Mutational analysis of a minibinder against a DUF1828 domain-containing protein

The target is a DUF1828 domain-containing protein from Flavonifractor sp. An82.

Target sequence: MKRGSLMKSTDMKIVEIAEAQGWGVSIIDGEYEFETYSPAGEDFIFSIPTNDDPSYVVGSIINYADSFDVDEHVELWIGGRGQNGIPSSIRELVEDAEEIKSMLDDLAEAMRKLVHKEW

Starting binder sequence: MSREDGIEAFEVAERLLRRAVEEGGGFEEAFRSSIRLFESLKRRYPDRKTVRMISIYQRAFVHIAEELEEIAEARARQ

This is the structural model for those sequences.
């Protein structure tokens, strides 16, 4: 099997799946940049390095999503509350982080299906 | 203990501190009382997941307390 040719096809599937889930995808300086908005309007972005083997990209997406912790996200953003779409209350910030986790979990599940089909 | 309980503890602690700022006194005691609240919860619910979660909300609370302390100090310097 020619892995190089399949890698380009799989890269297109990664982008298509993420976009179908509502993520904006860009490639900037050797990284995929995934962007979405939380219900409260927080601009949520994460980056995954590109790789010649797209299975590493898929695995990195799954790992990022699985490692996302709602409580840690709240701690990270508490200092910015009330700014740039970040909710002003702890309760709203937690609820927003829970939705981000749900969106990431959906993305990871879609990526697991891609792994099953391709590898 | 649930994340809802962590949220409620944080809300109680924040309200206590903000009241001290509004009243112009008792900030240090309100802060210590708030820390005692978080510490007592970790002692009451010593399982690893609960202790980790409460510690996270305690650190988030400390961030808020630092901001409120700066406000209180700025008022005193006027």
């Amino acid at each position: 099997m020619k892995r190089g040719s399949l890698m380009k096809s799989t890269d297109m599937k990664i982008v298509e799946i993420a976009e179908a889930q509502g993520w904006g995808v860009s490639i900037i300086d050797g990284e995929y940049e995934f962007e979405t908005y939380s219900p409260a309007g927080e601009d949520f972005i994460f980056s995954i390095p590109t790789n010649d083997d797209p299975s590493y990209v898929v695995g990195s997406i799954i790992n990022y999503a699985d490692s996302f912790d709602v409580d840690e996200h709240v701690e990270l953003w508490i200092g910015g509350r009330g700014q740039n779409g970040i909710p002003s209350s702890i309760r709203e910030l937690v609820e927003d982080a829970e939705e981000i986790k749900s969106m990431l979990d959906d993305l990871a599940e879609a990526m697991r299906k891609l792994v099953h089909k391709e590898w | 203990m649930s994340r809802e309980d962590g949220i409620e503890a944080f809300e109680v602690a924040e309200r206590l501190l903000r009241r001290a700022v509004e009243e112009g006194g008792g900030f240090e005691e309100a802060f210590r009382s708030s820390i005692r609240l978080f510490e007592s919860l970790k002692r009451r619910y010593p399982d690893r997941k609960t202790v980790r979660m409460i510690s996270i909300y305690q650190r988030a609370f400390v961030h808020i307390a630092e901001e409120l302390e700066e406000i209180a100090e700025a008022r005193a310097r006027q």

All structures and binding outcomes described here are computational predictions, not measurements.

Step 1. In this binder, R59F is predicted to reduce binding sharply. Arg59, in helix 3, lies against target Glu75 and forms a salt bridge with it. Phenylalanine keeps the packing but cannot pair with the carboxylate, a likely cause of the loss. Binder contacts with target Ile78 and Ile90 also lapse elsewhere.

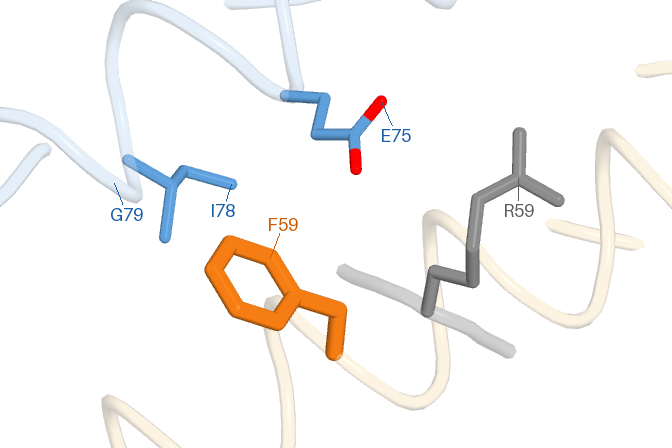
R59F beside target Glu75, Ile78 and Gly79, with the old side chain gray, the new one orange and target residues blue. These views use one predicted model apiece and draw its polar contacts as dashes; the text follows the consensus of the predictions, so the two can differ.

Step 2. For binding to the target, Y57F is computed to be highly detrimental. Tyr57, in helix 3, hydrogen-bonds to target Asp71 and packs against Asp71, Ile90 and Val94. Phenylalanine retains the two hydrophobic partners but loses Asp71. Since only a hydroxyl is removed, that hydrogen bond appears important.

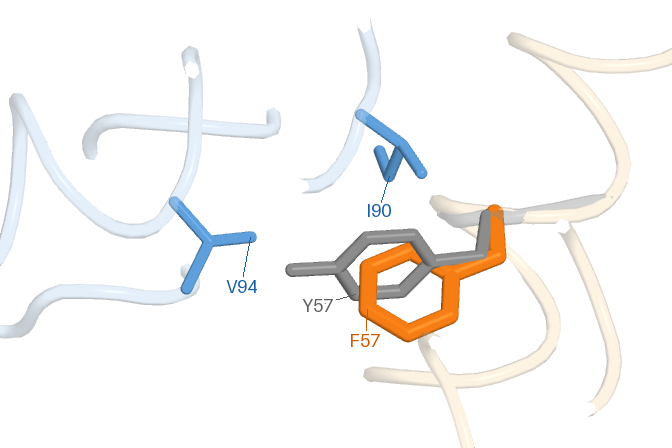
Y57F near target Ile90 and Val94, with the old binder overlaid on the new pose.

Step 3. Once the E4H/F10Y/E14I/Y57H variant is adopted, the binder is expected to bind far more loosely, and it cannot be placed reliably. In helix 1, Glu4 had paired with target Arg91 and Phe10 had rested on target Ile78 and Ile90, while Glu14 had no stable partner. Replacing Tyr57 is a plausible cause, but the mutations cannot be separated.

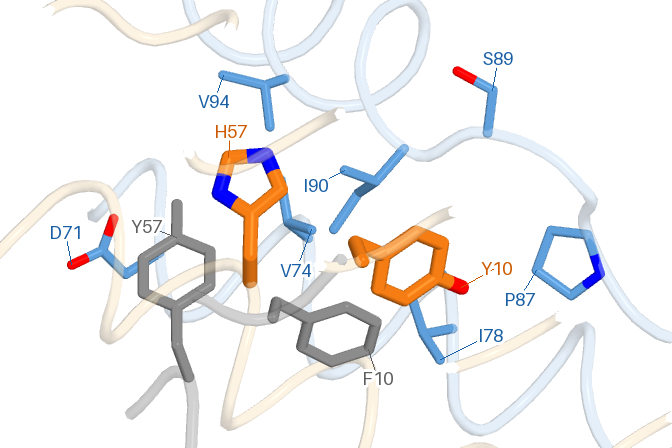
F10Y and Y57H among target residues including Asp71, Ile78, Ile90 and Val94.

Step 4. Introducing M53L into the binder increases its predicted affinity. Met53, in helix 3, only grazes target Asp71, whereas leucine packs against it. The branched, less flexible side chain may fit more snugly here. Binder Arg3 also gains packing on target Asp71 and Glu11 on target Arg91, although Ile56 leaves target Glu75. M53L is carried forward in the best design so far.

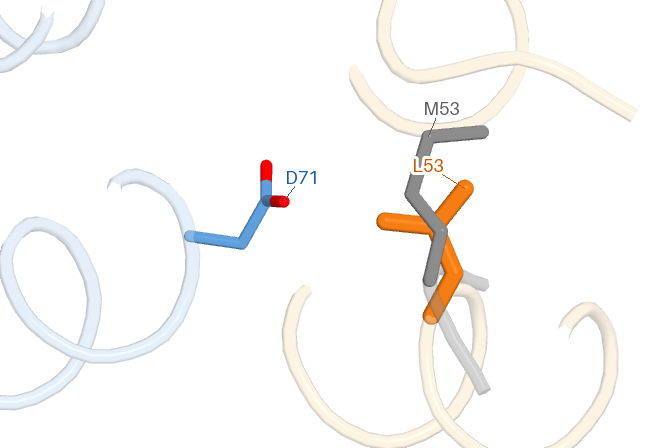
M53L beside target Asp71.

Step 5. What Y57A produces is much weaker modelled binding. Alanine gives up the hydrogen bond to target Asp71 and the ring's packing, scarcely reaching target Ile90, and the binder docks differently. Together with step 2, this suggests that Tyr57 anchors the binder.

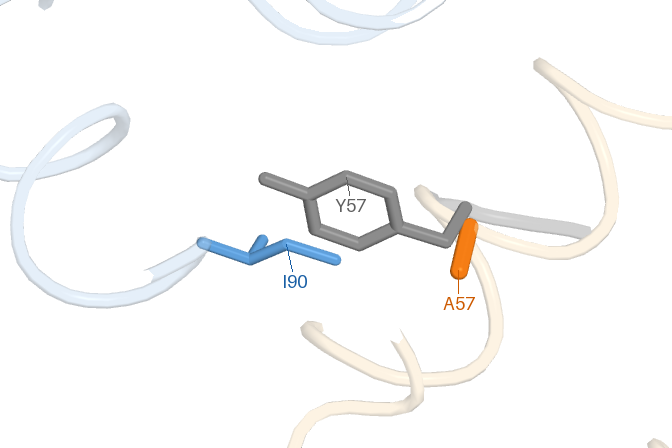
Y57A near target Ile90, with the old binder overlaid on the new pose.

Step 6. Our model estimates that R3N/R52G/I56L/E67M greatly diminishes binding, leaving no dependable pose. Arg3, in helix 1, had formed salt bridges with target Asp71 and Glu98, and Arg52, in helix 3, with target Asp69 and Glu72. Ile56 and Glu67 had packed on target Asp71 and Gln83, respectively. Removing positive charges that face so acidic a surface probably contributes.

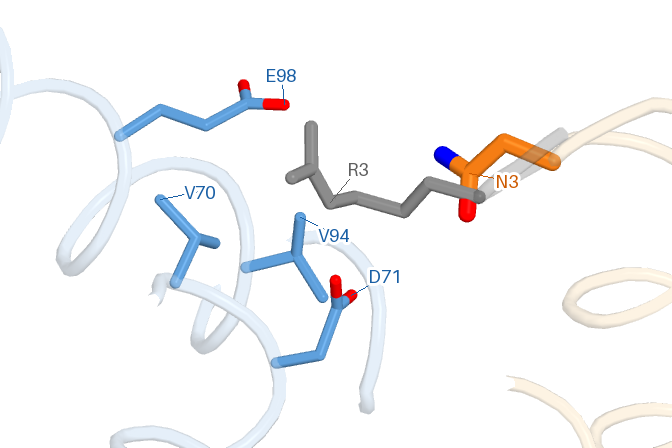
R3N near target Val70, Asp71, Val94 and Glu98, with the variant overlaid on the earlier design's pose.

Step 7. In this binder, R18K/Y57H/R59G/E67D is predicted to reduce binding severely, and the docking is uncertain. Arg18 had no lasting target contact, and Glu67 lay against target Gln83. The likelier causes are the replacements of Tyr57 and Arg59, partners of target Asp71 and Glu75, as each position has proved sensitive alone.

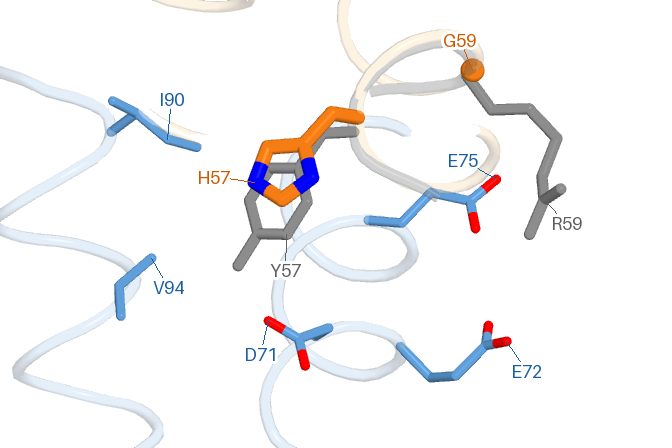
Y57H and R59G near target Asp71, Glu75, Ile90 and Val94, with the variant overlaid on the earlier design's pose.

Step 8. For binding to the target, R52K/I56R/E67N/I71H is computed to be strongly detrimental. Lys52 here holds neither of the arginine's salt bridges, to target Asp69 and Glu72. Arg56 keeps the isoleucine's packing on target Asp71, reaches Glu72 and pairs with Glu75. Asn67 leaves target Gln83, and binder position 71 remains unengaged. The new salt bridge apparently fails to offset the other changes.

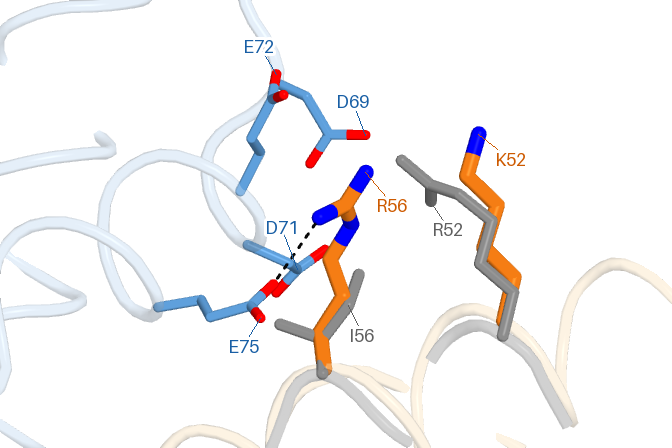
I56R and R52K beside target Asp69, Asp71, Glu72 and Glu75.

Step 9. Once the E4R/F10N/R52E/A60G variant is adopted, the binder is expected to bind much more loosely, with no credible pose. The charge reversals could set Arg4 against target Arg91, and Glu52 against target Asp69 and Glu72, turning attraction into repulsion. Asn10 removes a hydrophobic ring from target Ile78 and Ile90, and Gly60 may destabilize helix 3. Their individual effects are unresolved.

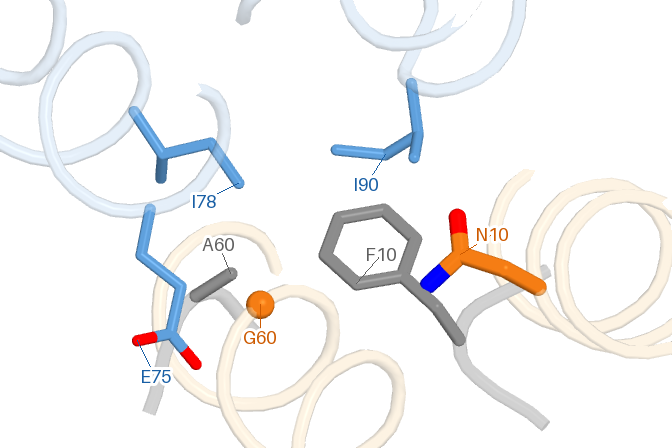
F10N and A60G near target Glu75, Ile78 and Ile90.

Step 10. Introducing I7V/A60I/H63R/I64V into the binder leaves its predicted affinity about the same. Ala60, in helix 3, hardly meets the target, whereas isoleucine reaches target Val74, Glu75, Ile78 and Ile90. Val7, in helix 1, preserves packing on target Arg91 and Val94. Val64 and Arg63 stay on target Ile78, but Arg63 loses the histidine's contact with Gly79. Gains and losses may cancel, and the set is not retained.

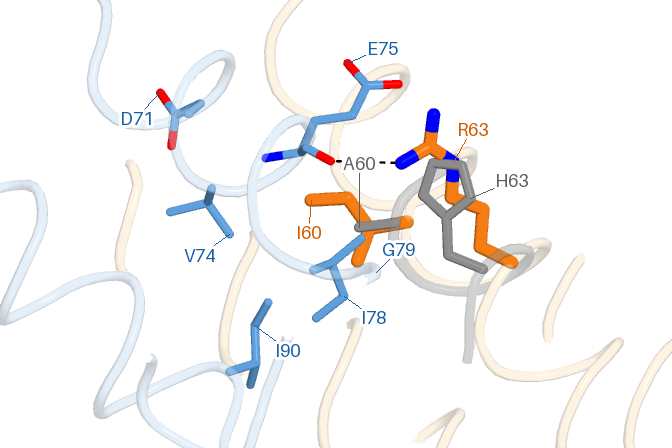
A60I and H63R near target Val74, Glu75, Ile78, Gly79 and Ile90.

Step 11. What F10W produces is weaker modelled binding. Phe10 spans target Ile78 and Ile90, but tryptophan touches only Ile90, while binder Ala60 settles against Ile78. The bulkier indole may fit this hydrophobic patch poorly, although the contacts alone do not establish why.

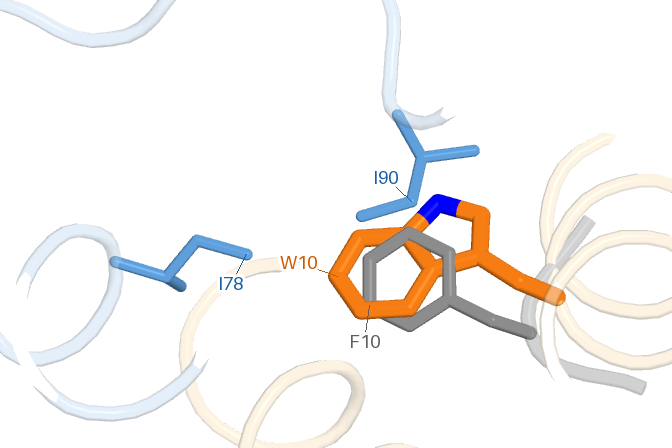
F10W beside target Ile78 and Ile90.

Step 12. Our model estimates that I7V/R52E/L53F/Y57M diminishes binding. Glu52 forfeits the salt bridges to target Asp69 and Glu72, and Met57 keeps only target Ile90, losing the hydrogen bond to Asp71. Val7 holds its contacts and the binder shifts. Phe53 extends to target Val94 and binder Lys49 pairs with target Asp71, which may explain why the loss is milder than with other Tyr57 replacements.

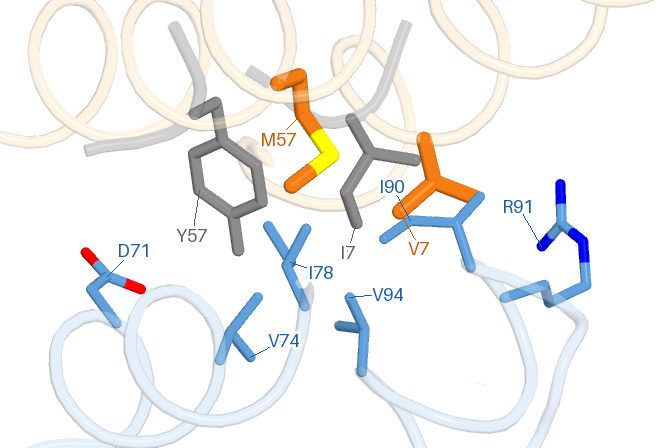
Y57M and I7V among target residues including Asp71, Ile90, Arg91 and Val94.

Step 13. In this binder, E8Y/R52M/L53I/E67R is predicted to reduce binding greatly. Uncharged Met52 loses target Asp69 and Glu72, a plausible contributor. Ile53 still packs on target Asp71, and Tyr8, like the glutamate before it, only brushes target Arg91. The binder shifts, with Arg67 lying on target Pro87 instead of Gln83 and Arg3 leaving target Val94.

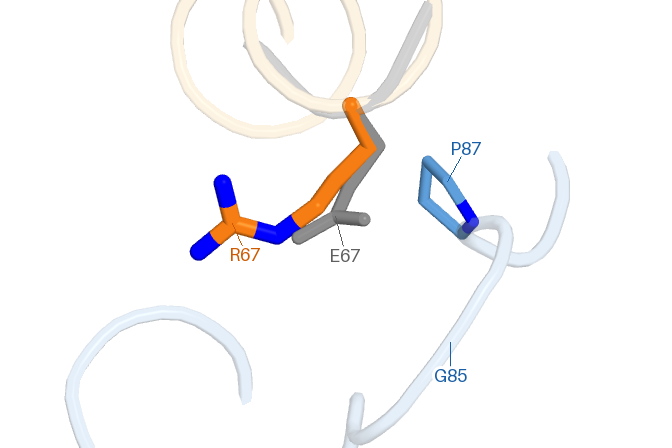
E67R near target Gly85 and Pro87, with the old binder overlaid on the new pose.

Step 14. For binding to the target, H63F is computed to be roughly neutral. Both rings pack against target Ile78 and Gly79 from helix 3, suggesting that the polar atoms of histidine contribute little here. His63 is kept.

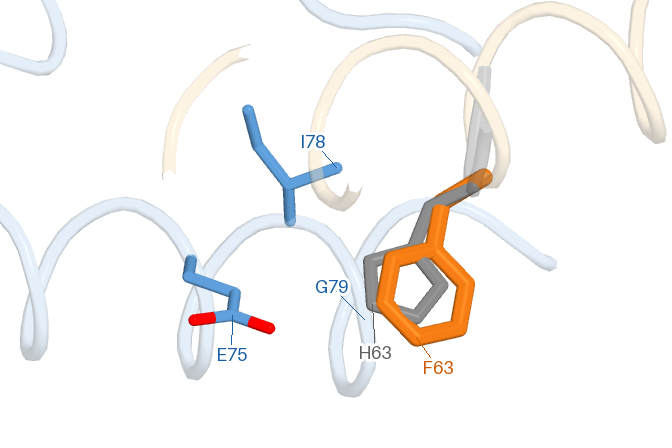
H63F beside target Glu75, Ile78 and Gly79.

Step 15. Once the A60T variant is adopted, the binder is expected to bind about as before. Threonine packs on target Ile78, which alanine only skims, and binder Glu67 gains target Ile86. However, Tyr57 loses target Ile90 and Glu11 stops packing on target Arg91, so the changes may balance. The best design so far is unchanged.

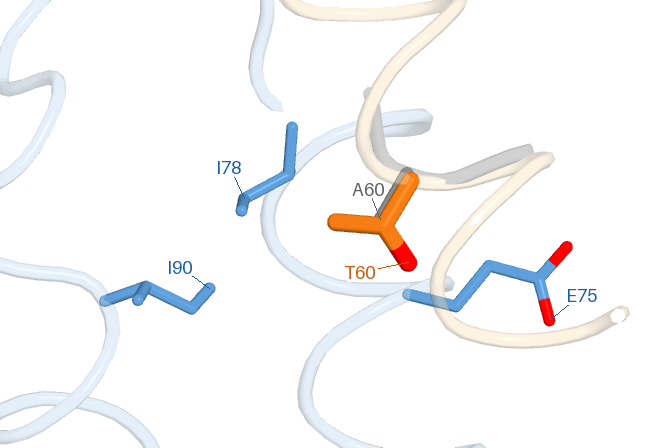
A60T near target Glu75, Ile78 and Ile90.

Step 16. Introducing I7V/F10Y/R52K/A60I into the binder increases its predicted affinity. Ile60 packs on target Val74, Glu75 and Ile78, while Tyr10 keeps target Ile90 but releases Ile78. Val7 retains target Arg91 and Val94. Unlike in step 8, Lys52 maintains the salt bridges to target Asp69 and Glu72. Farther along helix 3, Ile64, Glu67 and Leu68 gain contacts with the target loop at Ile86 and Pro87, although Glu11 and Tyr57 leave target Ile90. Broader packing may explain the gain, but no single mutation can be credited, and I7V and A60I also appeared in the neutral step 10. All four are carried forward.

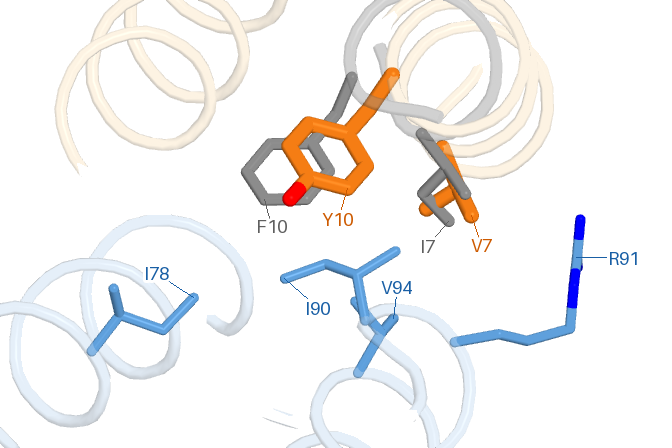
I7V and F10Y beside target Ile78, Ile90, Arg91 and Val94.

Step 17. What E4K/Y10F/E11Q/R59H produces is far weaker modelled binding. Glu4 and Glu11 had both formed salt bridges with target Arg91; Lys4 now disengages, and Gln11 offers a hydrogen bond instead, plus packing on target Ile90. His59 likewise trades the salt bridge to target Glu75 for a hydrogen bond. Phe10 stays on target Ile90. Neutral hydrogen bonds seem poor substitutes for these charge pairs.

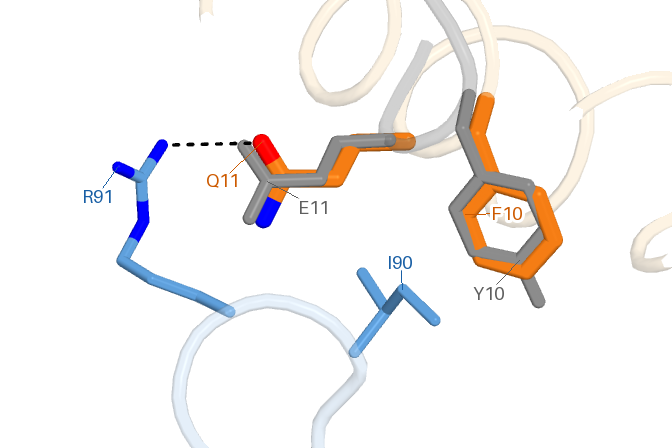
E11Q and Y10F beside target Ile90 and Arg91.

Step 18. Our model estimates that R59E greatly diminishes binding. Glutamate loses the salt bridge to target Glu75 and makes only marginal contact with it, probably because the like charges repel. Binder Tyr57 also stops packing on target Asp71. As uncharged phenylalanine fared poorly too, position 59 appears to need its positive charge.

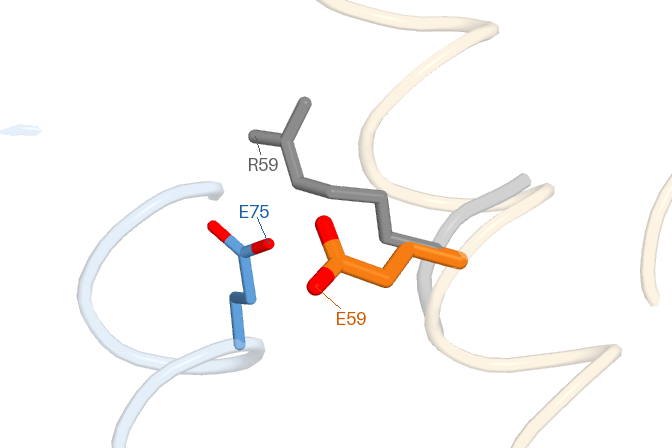
R59E beside target Glu75.

The best design overall comes from step 16 and carries I7V/F10Y/R52K/M53L/A60I. It is predicted to bind far better than the starting binder, with a confidently modelled interface.

Final binder sequence: MSREDGVEAYEVAERLLRRAVEEGGGFEEAFRSSIRLFESLKRRYPDRKTVKLISIYQRIFVHIAEELEEIAEARARQ

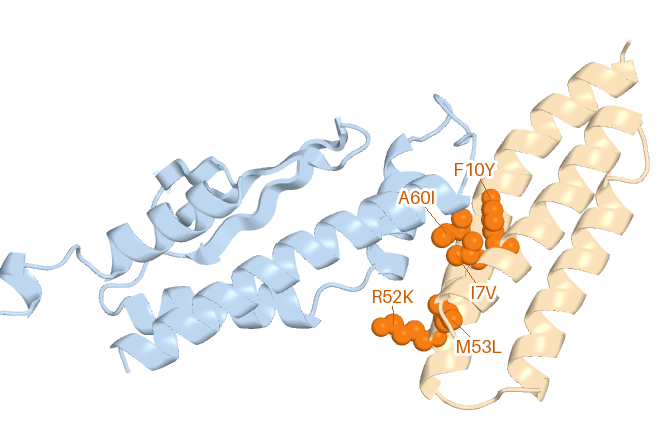
The final complex, with the target pale blue, the binder pale orange and side chains that differ from the start shown as orange spheres.

The predictions favor a binder that uses helices 1 and 3 to match the target's charges around a hydrophobic patch. The firmest preferences, supported by single mutations, are tyrosine at binder position 57, hydrogen-bonded to target Asp71, and arginine at 59, paired with target Glu75. Combined mutations further suggest keeping Arg3 for target Asp71 and Glu98, a basic residue at 52 for target Asp69 and Glu72, and glutamates at 4 and 11 for target Arg91.

For packing, leucine is favored over methionine at binder position 53, against target Asp71. The best design also places valine at 7 against target Val94, tyrosine at 10 against target Ile90, and isoleucine at 60 against target Val74 and Ile78, while the end of helix 3 covers target Ile86 and Pro87. Position 63 accepts histidine or phenylalanine. The predictions disfavor replacing Tyr57, neutralizing or reversing the paired charges, and enlarging position 10 to tryptophan.